User: The target is a PqqD family peptide modification chaperone from Nocardiopsis.

Target sequence: MTVRWSVAPGVHFTGTDDGAVLLDLASGRFLALNPTAAVVWRGLTSGSTIEEVAGELAATWGVDKERSLDDVLRLTTDLRERGVLVDAETDG

Starting minibinder: MSLRERLKRIAKRVLEMAREESGFSKVPKGIVQYVELDIEEVRKRIAKKYGEDPEDFAEVIEELLQ

In silico complex, binder last:
């Protein structure tokens, strides 16, 4: 069973060729994401598991899978703590 | 210019700032990094560095708040 994530209200994602930006209006902050972090955000908010996202990073950039998993977990935790990533409702 | 296009222009400027100030671009490929920037500091820097009208930035923010 995999955990799914949603974009928090008031957060706006803008992708570019060189990364992405999350505009968090509630906190008054931008989060500038490097290209790797942008892939993580896109994957998590479109239904990919943490394992799948880590696999994509490893395959795309040749990074060690264990390092990729650790990075994805850390970013996911940080995004949740900042309130920009929230649990998708499963029970309705 | 649409809100989406205006926001993309702002996003490109934010990414340029992140790369220059925080060593953002020094991270090896495949490493996850993000940098937090304050919206008001970004607004001031865009106006100063790129010569953009500060009201354009404010209008984008106000439209998103609606």
């Amino acid at each position: 069973m995999t955990v799914r994530w949603s974009v928090a209200p008031g957060v706006h994602f803008t992708g570019t060729d060189d990364g992405a930006v999350l505009l968090d209006l509630a906190s008054g902050r931008f989060l500038a994401l490097n290209p790797t972090a942008a892939v993580v955000w896109r994957g998590l908010t479109s239904g990919s598991t943490i394992e799948e996202v880590a696999g994509e990073l490893a395959a795309t950039w040749g990074v060690d899978k264990e390092r990729s998993l650790d990075d994805v977990l850390r970013l996911t935790t940080d995004l949740r703590e900042r309130g920009v990533l929230v649990d998708a409702e499963t029970d309705g | 210019m649409s809100l989406r296009e205006r926001l993309k222009r702002i996003a490109k400027r934010v990414l340029e700032m992140a790369r220059e100030e925080s060593g953002f671009s020094k991270v090896p490929k495949g490493i996850v990094q993000y940098v937090e920037l304050d919206i008001e500091e970004v607004r001031k820097r865009i106006a100063k560095k790129y010569g953009e009208d500060p009201e354009d930035f404010a209008e984008v923010i106000e439209e998103l708040l609606q």

Model: All structures and binding outcomes here come from computed models of the complex, not from measurements.

User: One variant changes binder alanine 18 to phenylalanine, glycine 30 to lysine and isoleucine 31 to phenylalanine. Ala18, in helix 1, grazes target Ala32, while loop residues Gly30 and Ile31 make backbone hydrogen bonds to target Thr36 and Asn34 respectively. Should I worry about binding?

Model: Yes, it is predicted to worsen, so the starting design remains the template, the best design so far. Phe31 reaches target Leu57, Trp61 and Val63, Lys30's backbone bonds to target Asn34, and Phe18 finds no steady partner. Binder Ile10 and Val14 both lose target Phe30, which may outweigh the gains.

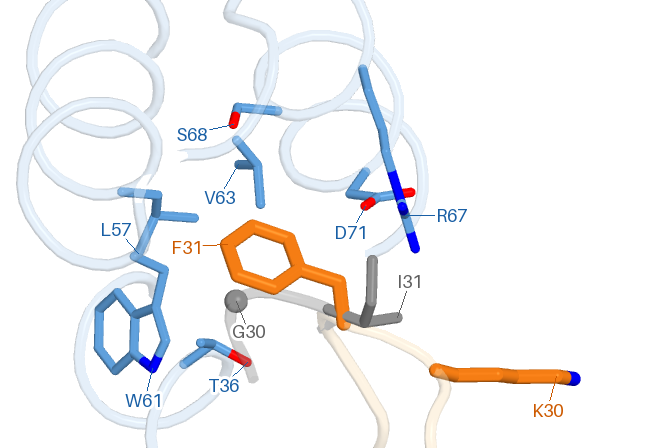
Isoleucine 31 to phenylalanine and glycine 30 to lysine near target Thr36 and Trp61, with old side chains gray, new ones orange and target residues blue. In every panel, a dashed line is a polar contact in that particular model; the description keeps to bonds found in a majority of the models.

User: Suppose binder arginine 19, in helix 1, changes to tyrosine. It forms a salt bridge with target Asp18. What happens to binding?

Model: Predicted binding stays put, and the template keeps arginine. Tyr19 hydrogen-bonds to the backbone of target Asp18, perhaps replacing a modest interaction.

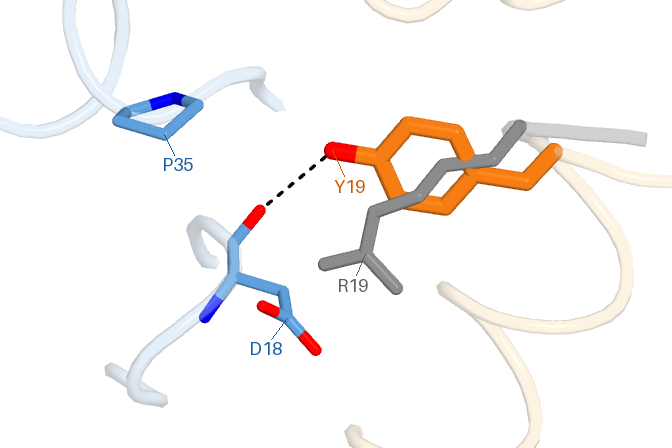
Arginine 19 to tyrosine, with target Asp18 and Pro35.

User: Judge arginine 19 to glutamine, at that same salt bridge. Does binding drop?

Model: No, it holds steady in the model, and the template stands. Gln19 has no lasting target contact, which suggests the salt bridge contributes little.

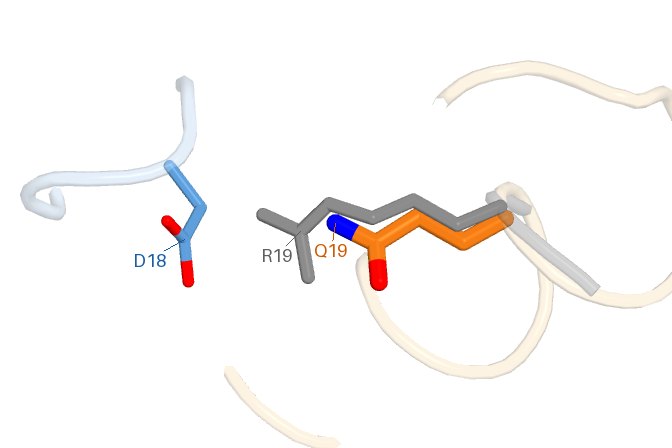
Arginine 19 to glutamine, with target Asp18.

User: Binder Leu65, in helix 4, rests against target Leu25. Would changing leucine 65 to tyrosine make binding weaker or stronger?

Model: Probably neither; the predictions are roughly equal, so leucine stays. Tyr65 keeps the contact and hydrogen-bonds to target Leu25's backbone, but binder Ile61 loses that residue, possibly offsetting the gain.

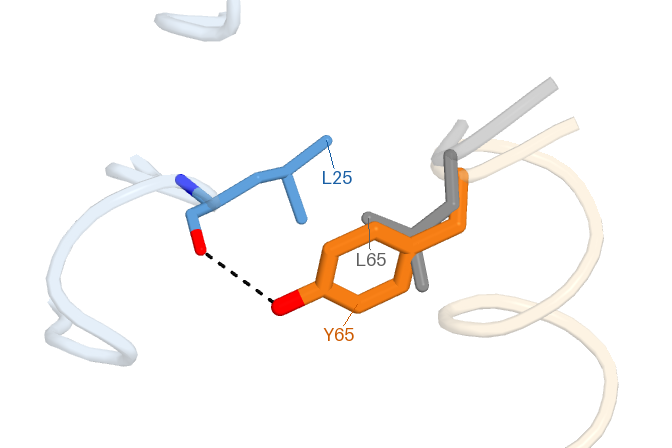
Leucine 65 to tyrosine, with target Leu25.

User: Is it risky to combine leucine 65 to tyrosine with leucine 15 to serine and tyrosine 34 to phenylalanine? Binder Leu15, in helix 1, touches target Thr16, Gly19, Ala20, Val21 and Ala32. Tyr34, on the binder's strand, lies against target Leu31, Leu33 and Leu75 and hydrogen-bonds to Asp78 and Arg82.

Model: No, it seems to leave predicted binding alone, and the template is unchanged. Ser15 retains only target Thr16, Phe34 keeps the packing without the hydrogen bonds, and Tyr65 behaves as before. The ring at 34 may matter more than its hydroxyl.

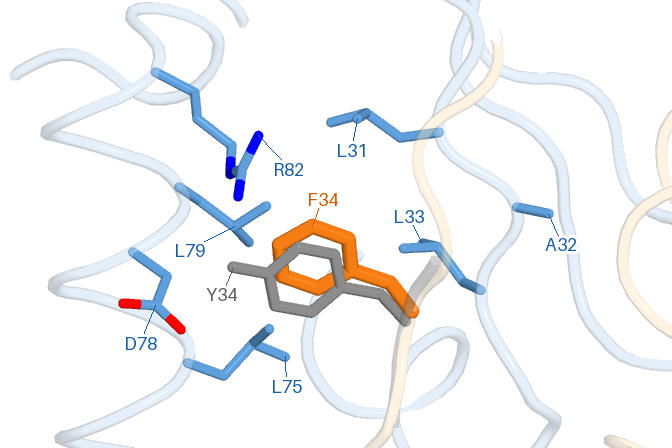
Tyrosine 34 to phenylalanine, with target Leu31, Leu33, Leu75, Asp78 and Arg82.

User: Binder Ala11, in helix 1, sits against target Thr14 and Val21. What follows from changing alanine 11 to lysine?

Model: Predicted binding decreases, so alanine stays. Lys11 hydrogen-bonds to target Thr14 and reaches Thr16 but leaves Val21, while binder Lys8, Ile10 and Lys12 lose contacts. A long, charged side chain probably fits poorly where the helix approaches so closely.

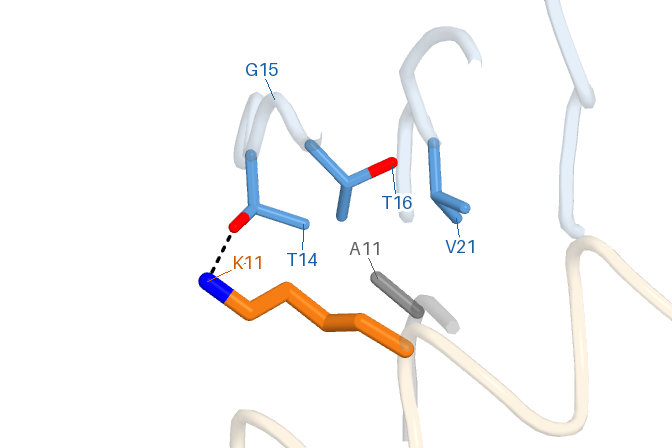
Alanine 11 to lysine, with target Thr14, Thr16 and Val21.

User: Consider valine 32 to proline in the binder's loop, where valine meets target Thr36, Ala37, Asp71 and Leu75. Does binding drop?

Model: No, it is predicted to climb, and this variant becomes the template. Pro32 touches the same residues, so contacts don't explain the gain. Proline restricts the backbone and may hold the loop in its bound shape.

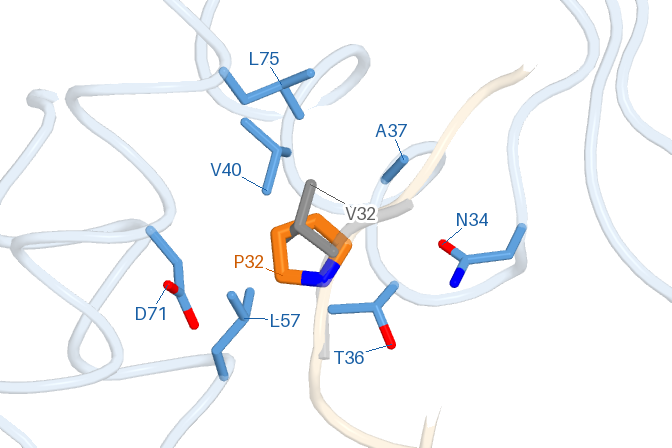
Valine 32 to proline, with target Thr36, Ala37, Asp71 and Leu75.

User: On the binder's strand, Asp38 forms a salt bridge with target Arg29. Would aspartate 38 to glutamate weaken or strengthen binding?

Model: Probably neither, by the prediction, and aspartate stays. Glu38 only brushes target Gly28 and Arg29, so this bridge also looks dispensable.

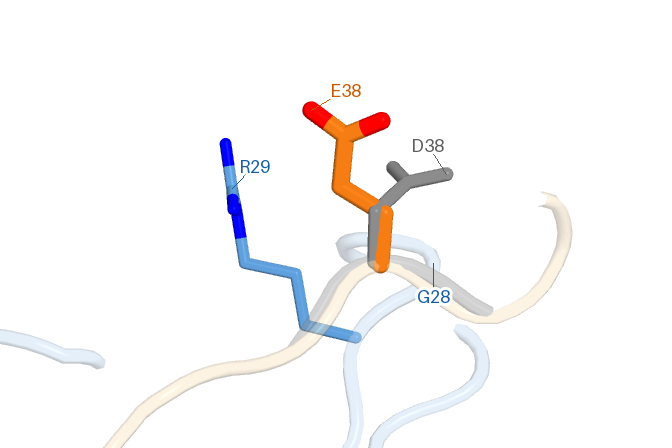
Aspartate 38 to glutamate, with target Gly28 and Arg29.

User: Could phenylalanine 24 to isoleucine, glutamate 36 to glutamine and isoleucine 39 to asparagine together hurt binding? Binder Phe24, in helix 2, covers target Ala32, Leu33 and Asn34. Strand residue Glu36 pairs with target Arg29 and Arg82, and Ile39, in helix 3, contacts target Leu23, Gly28, Arg29 and Phe30.

Model: Yes, modelled binding worsens, so the template stands. Ile24 loses target Ala32, Gln36 trades both salt bridges for a hydrogen bond to target Arg82, and Asn39 loses target Leu23 and Arg29. Reduced charge pairing and hydrophobic cover could both contribute.

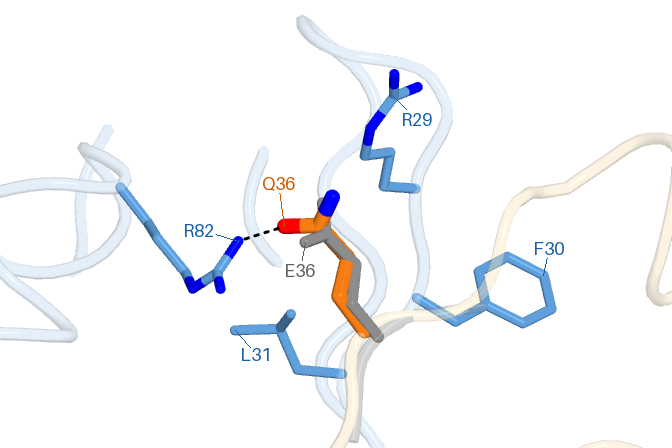
Glutamate 36 to glutamine, with target Arg29, Leu31 and Arg82.

User: What happens with isoleucine 31 to proline, isoleucine 39 to threonine and valine 42 to isoleucine? Binder Ile31's backbone bonds to target Asn34, Ile39 covers the target's Leu23 and Phe30 patch, and Val42, also in helix 3, touches that Phe30.

Model: Computed binding decreases, and none is kept. Pro31 gains target Trp61 and Ile42 retains target Phe30. Thr39 adds a hydrogen bond to target Gly28 but loses Leu23, as asparagine does. Position 39 may need a hydrophobic side chain, though neither variant isolates it.

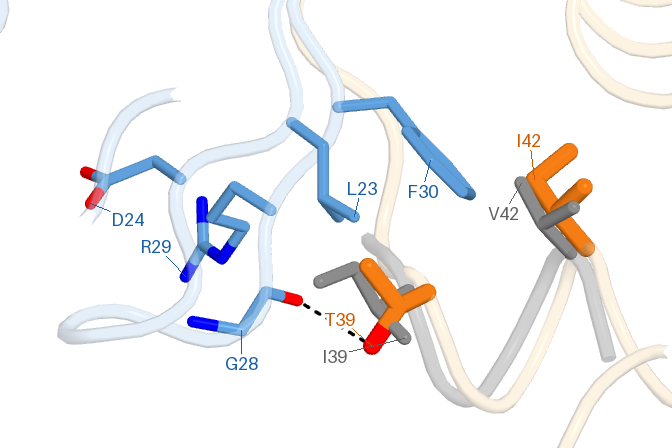
Isoleucine 39 to threonine and valine 42 to isoleucine, with target Leu23, Gly28 and Phe30.

User: Judge leucine 7 to phenylalanine, leucine 15 to isoleucine and leucine 37 to phenylalanine. In binder helix 1, Leu7 skims target Thr14 and Leu23, and Leu15 meets target Thr16 and Gly19 through Val21. Strand residue Leu37 pairs backbones with target Phe30. Does binding fall?

Model: No, it rises in the prediction, and all three changes enter the template. Phe7 settles against target His12, Phe13, Thr14 and Leu23. Ile15 keeps just target Thr16 and Val21, and Phe37 preserves the backbone pairing. Phe7's ring plausibly fills unused space, but it cannot be credited alone.

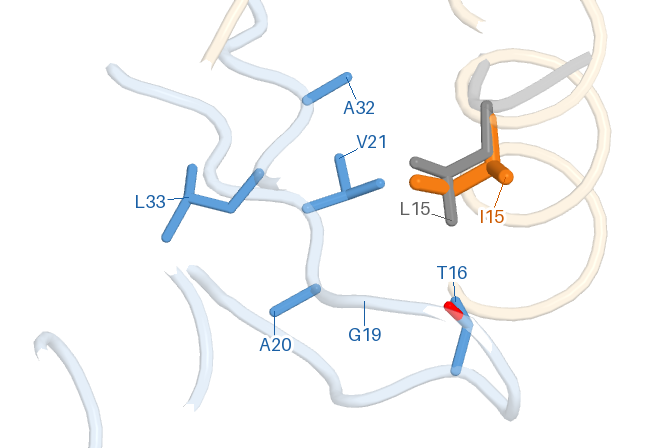
Leucine 15 to isoleucine, with target Thr16, Gly19, Ala20 and Val21.

User: Binder loop residue Val27 scarcely reaches target Asn34. Is binding weaker or stronger with valine 27 to histidine?

Model: It is expected to be roughly equal, so valine stays. His27 makes no steady target contact, suggesting a peripheral position.

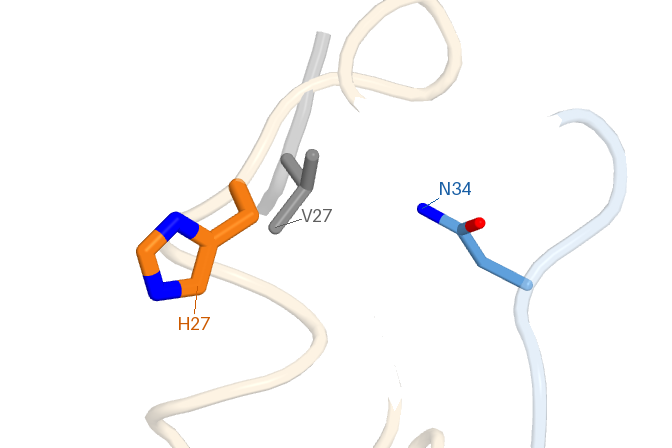
Valine 27 to histidine, with target Asn34.

User: Should I worry about alanine 11 to valine, valine 14 to serine and leucine 65 to methionine? Binder Ala11 now touches target Val21, its helix neighbor Val14 touches target Val21 and Phe30, and Leu65 touches target Leu25.

Model: Yes, binding is predicted to be far worse, and the template stands. Val11 adds target Thr14, Ser14 loses target Val21, and Met65 keeps target Leu25. Binder Lys8 also loses its hydrogen bond to target Gly15. Crowding at 11 and polarity at 14 may both unsettle the helix.

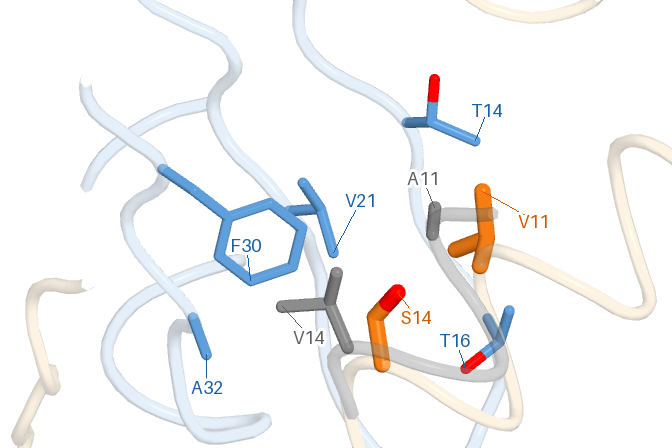
Alanine 11 to valine and valine 14 to serine, with target Thr14, Val21 and Phe30.

User: Binder loop residue Lys29 lightly touches target Trp61 and Val63. What does lysine 29 to serine do?

Model: Predicted binding stays level, and lysine remains. Ser29 still grazes target Trp61, so the long, charged side chain appears unnecessary.

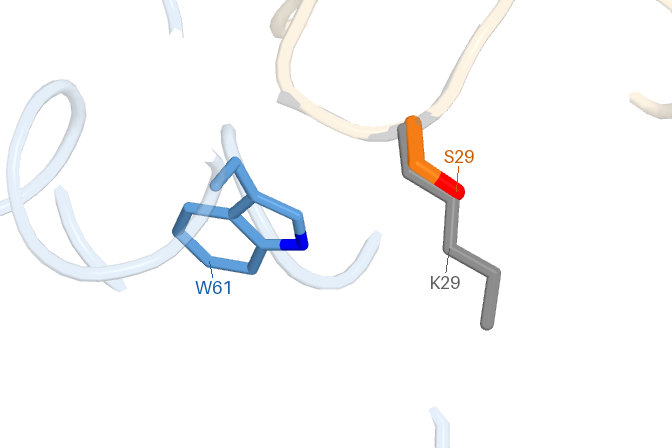
Lysine 29 to serine, with target Trp61.

User: At that same glancing contact, does lysine 29 to leucine lower binding?

Model: No, modelled binding holds steady, leaving the template as it is. Leu29 sits more fully against target Trp61, but hydrophobic contact there apparently adds little.

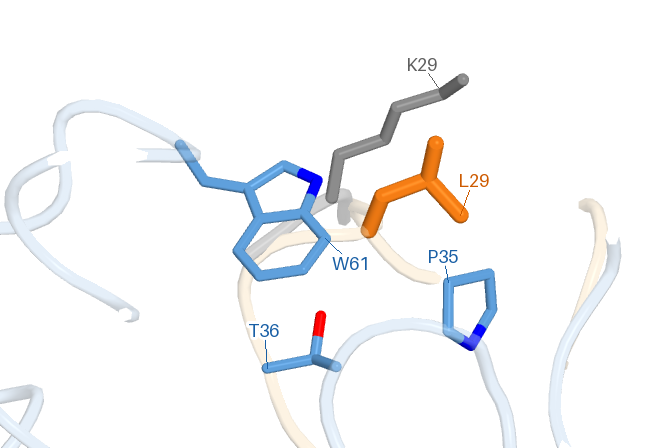
Lysine 29 to leucine, with target Pro35, Thr36 and Trp61.

User: Take phenylalanine 7 to tryptophan, proline 32 to histidine and glutamate 36 to leucine. Binder Phe7 meets target His12 through Thr14 and Leu23, Pro32 meets target Thr36, Ala37, Asp71 and Leu75, and Glu36 bridges target Arg29 and Arg82. Weaker or stronger?

Model: Weaker, the models suggest, so none is kept. Trp7 exchanges target Phe13 for Val21 and Phe30, His32 adds a hydrogen bond to target Asp71's backbone, and Leu36 forfeits both salt bridges. The new contacts may not repay the lost charge and loop rigidity.

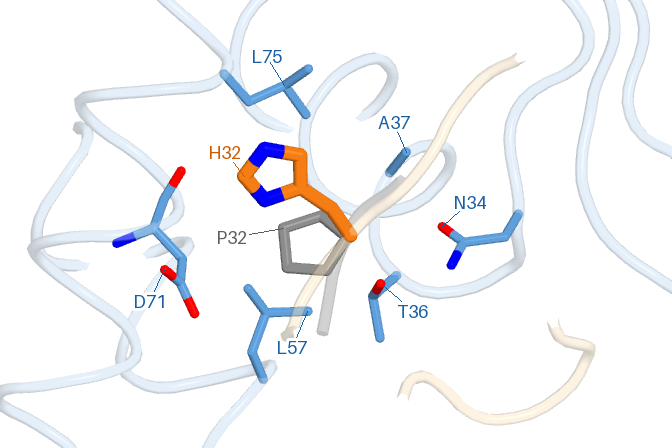
Proline 32 to histidine, with target Thr36, Ala37, Asp71 and Leu75.

User: Might proline 32 to valine, phenylalanine 37 to leucine and leucine 64 to lysine harm binding? Binder Pro32 occupies that same site, Phe37 pairs backbones with target Phe30, and Leu64, in helix 4, holds target His12 through packing and a backbone hydrogen bond.

Model: Yes, predicted binding worsens, and the template stays. Val32 and Leu37 keep their predecessors' contacts, while Lys64 gains target Leu23 but loses the hydrogen bond. Removing proline probably contributes, given its predicted benefit on its own.

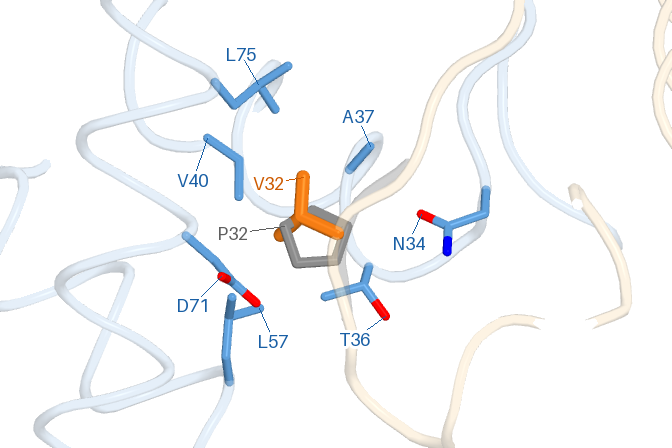
Proline 32 to valine, with target Thr36, Ala37, Asp71 and Leu75.

User: What happens with alanine 11 to leucine, alanine 18 to glutamate and valine 42 to phenylalanine? Binder Ala11 contacts target Val21, Ala18 brushes target Ala32, and Val42 contacts target Phe30.

Model: Computed binding decreases sharply, so the template holds. Leu11 only skims target Thr14 and Val21, Glu18 has no steady partner, and Phe42 keeps target Phe30. Binder Phe7 loses target His12 and Phe13, and Lys8 its bond to target Gly15. Bulk at 11 may displace helix 1, though the other changes could share the blame.

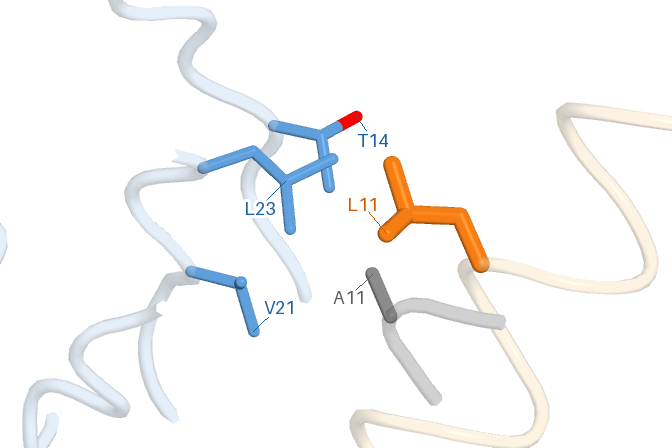
Alanine 11 to leucine, with target Thr14, Val21 and Leu23.

User: Binder strand residue Val35 pairs backbones with target Ala32. Does binding drop with valine 35 to alanine?

Model: No, it is predicted to hold, and valine stays. Ala35 makes the same backbone hydrogen bond, which likely matters more than the side chain.

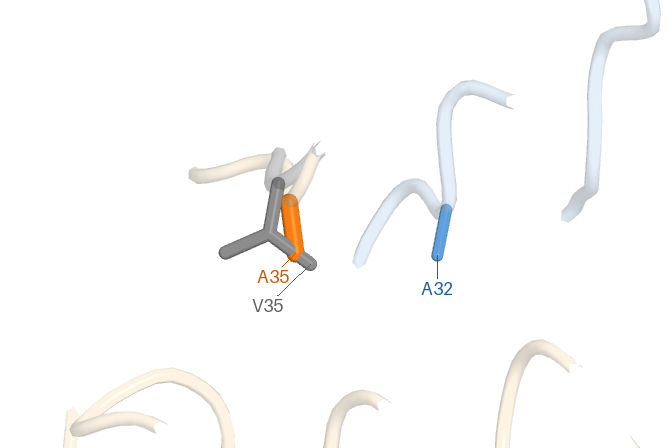
Valine 35 to alanine, with target Ala32.

User: Which design comes out best, and what does this target want?

Model: The best carries valine 32 to proline, leucine 7 to phenylalanine, leucine 15 to isoleucine and leucine 37 to phenylalanine. It is predicted to bind better than the start, with a confidently modelled interface.

Final design: MSLRERFKRIAKRVIEMAREESGFSKVPKGIPQYVEFDIEEVRKRIAKKYGEDPEDFAEVIEELLQ

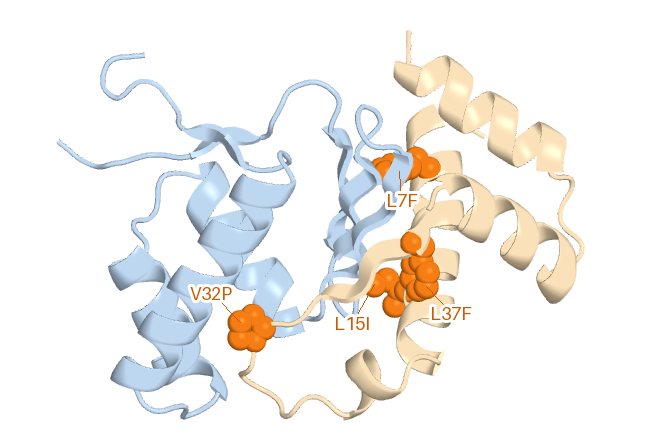
The whole final complex, with the target pale blue, the binder pale orange and side chains that differ from the start as orange spheres.

The predictions favor a binder whose backbone at 33, 35, 37 and 39 pairs with target Asn34, Ala32, Phe30 and Gly28, preceded by proline at 32. An aromatic ring at 34 suits target Leu31, Leu33 and Leu75. In helix 1, they favor a small alanine at 11 against target Val21.

With less certainty, because these changes come in groups, they favor phenylalanine at 7 alongside Ile15 and Phe37, hydrophobic Val14 and Ile39 over target Val21, Leu23 and Phe30, and glutamate at 36 between target Arg29 and Arg82.

The changes tried at binder positions 19, 27, 29, 35 and 38, and tyrosine at 65, make little predicted difference. The models argue against enlarging Ala11 or removing Pro32 and, more tentatively, against polar residues at 14 or 39 and an uncharged residue at 36.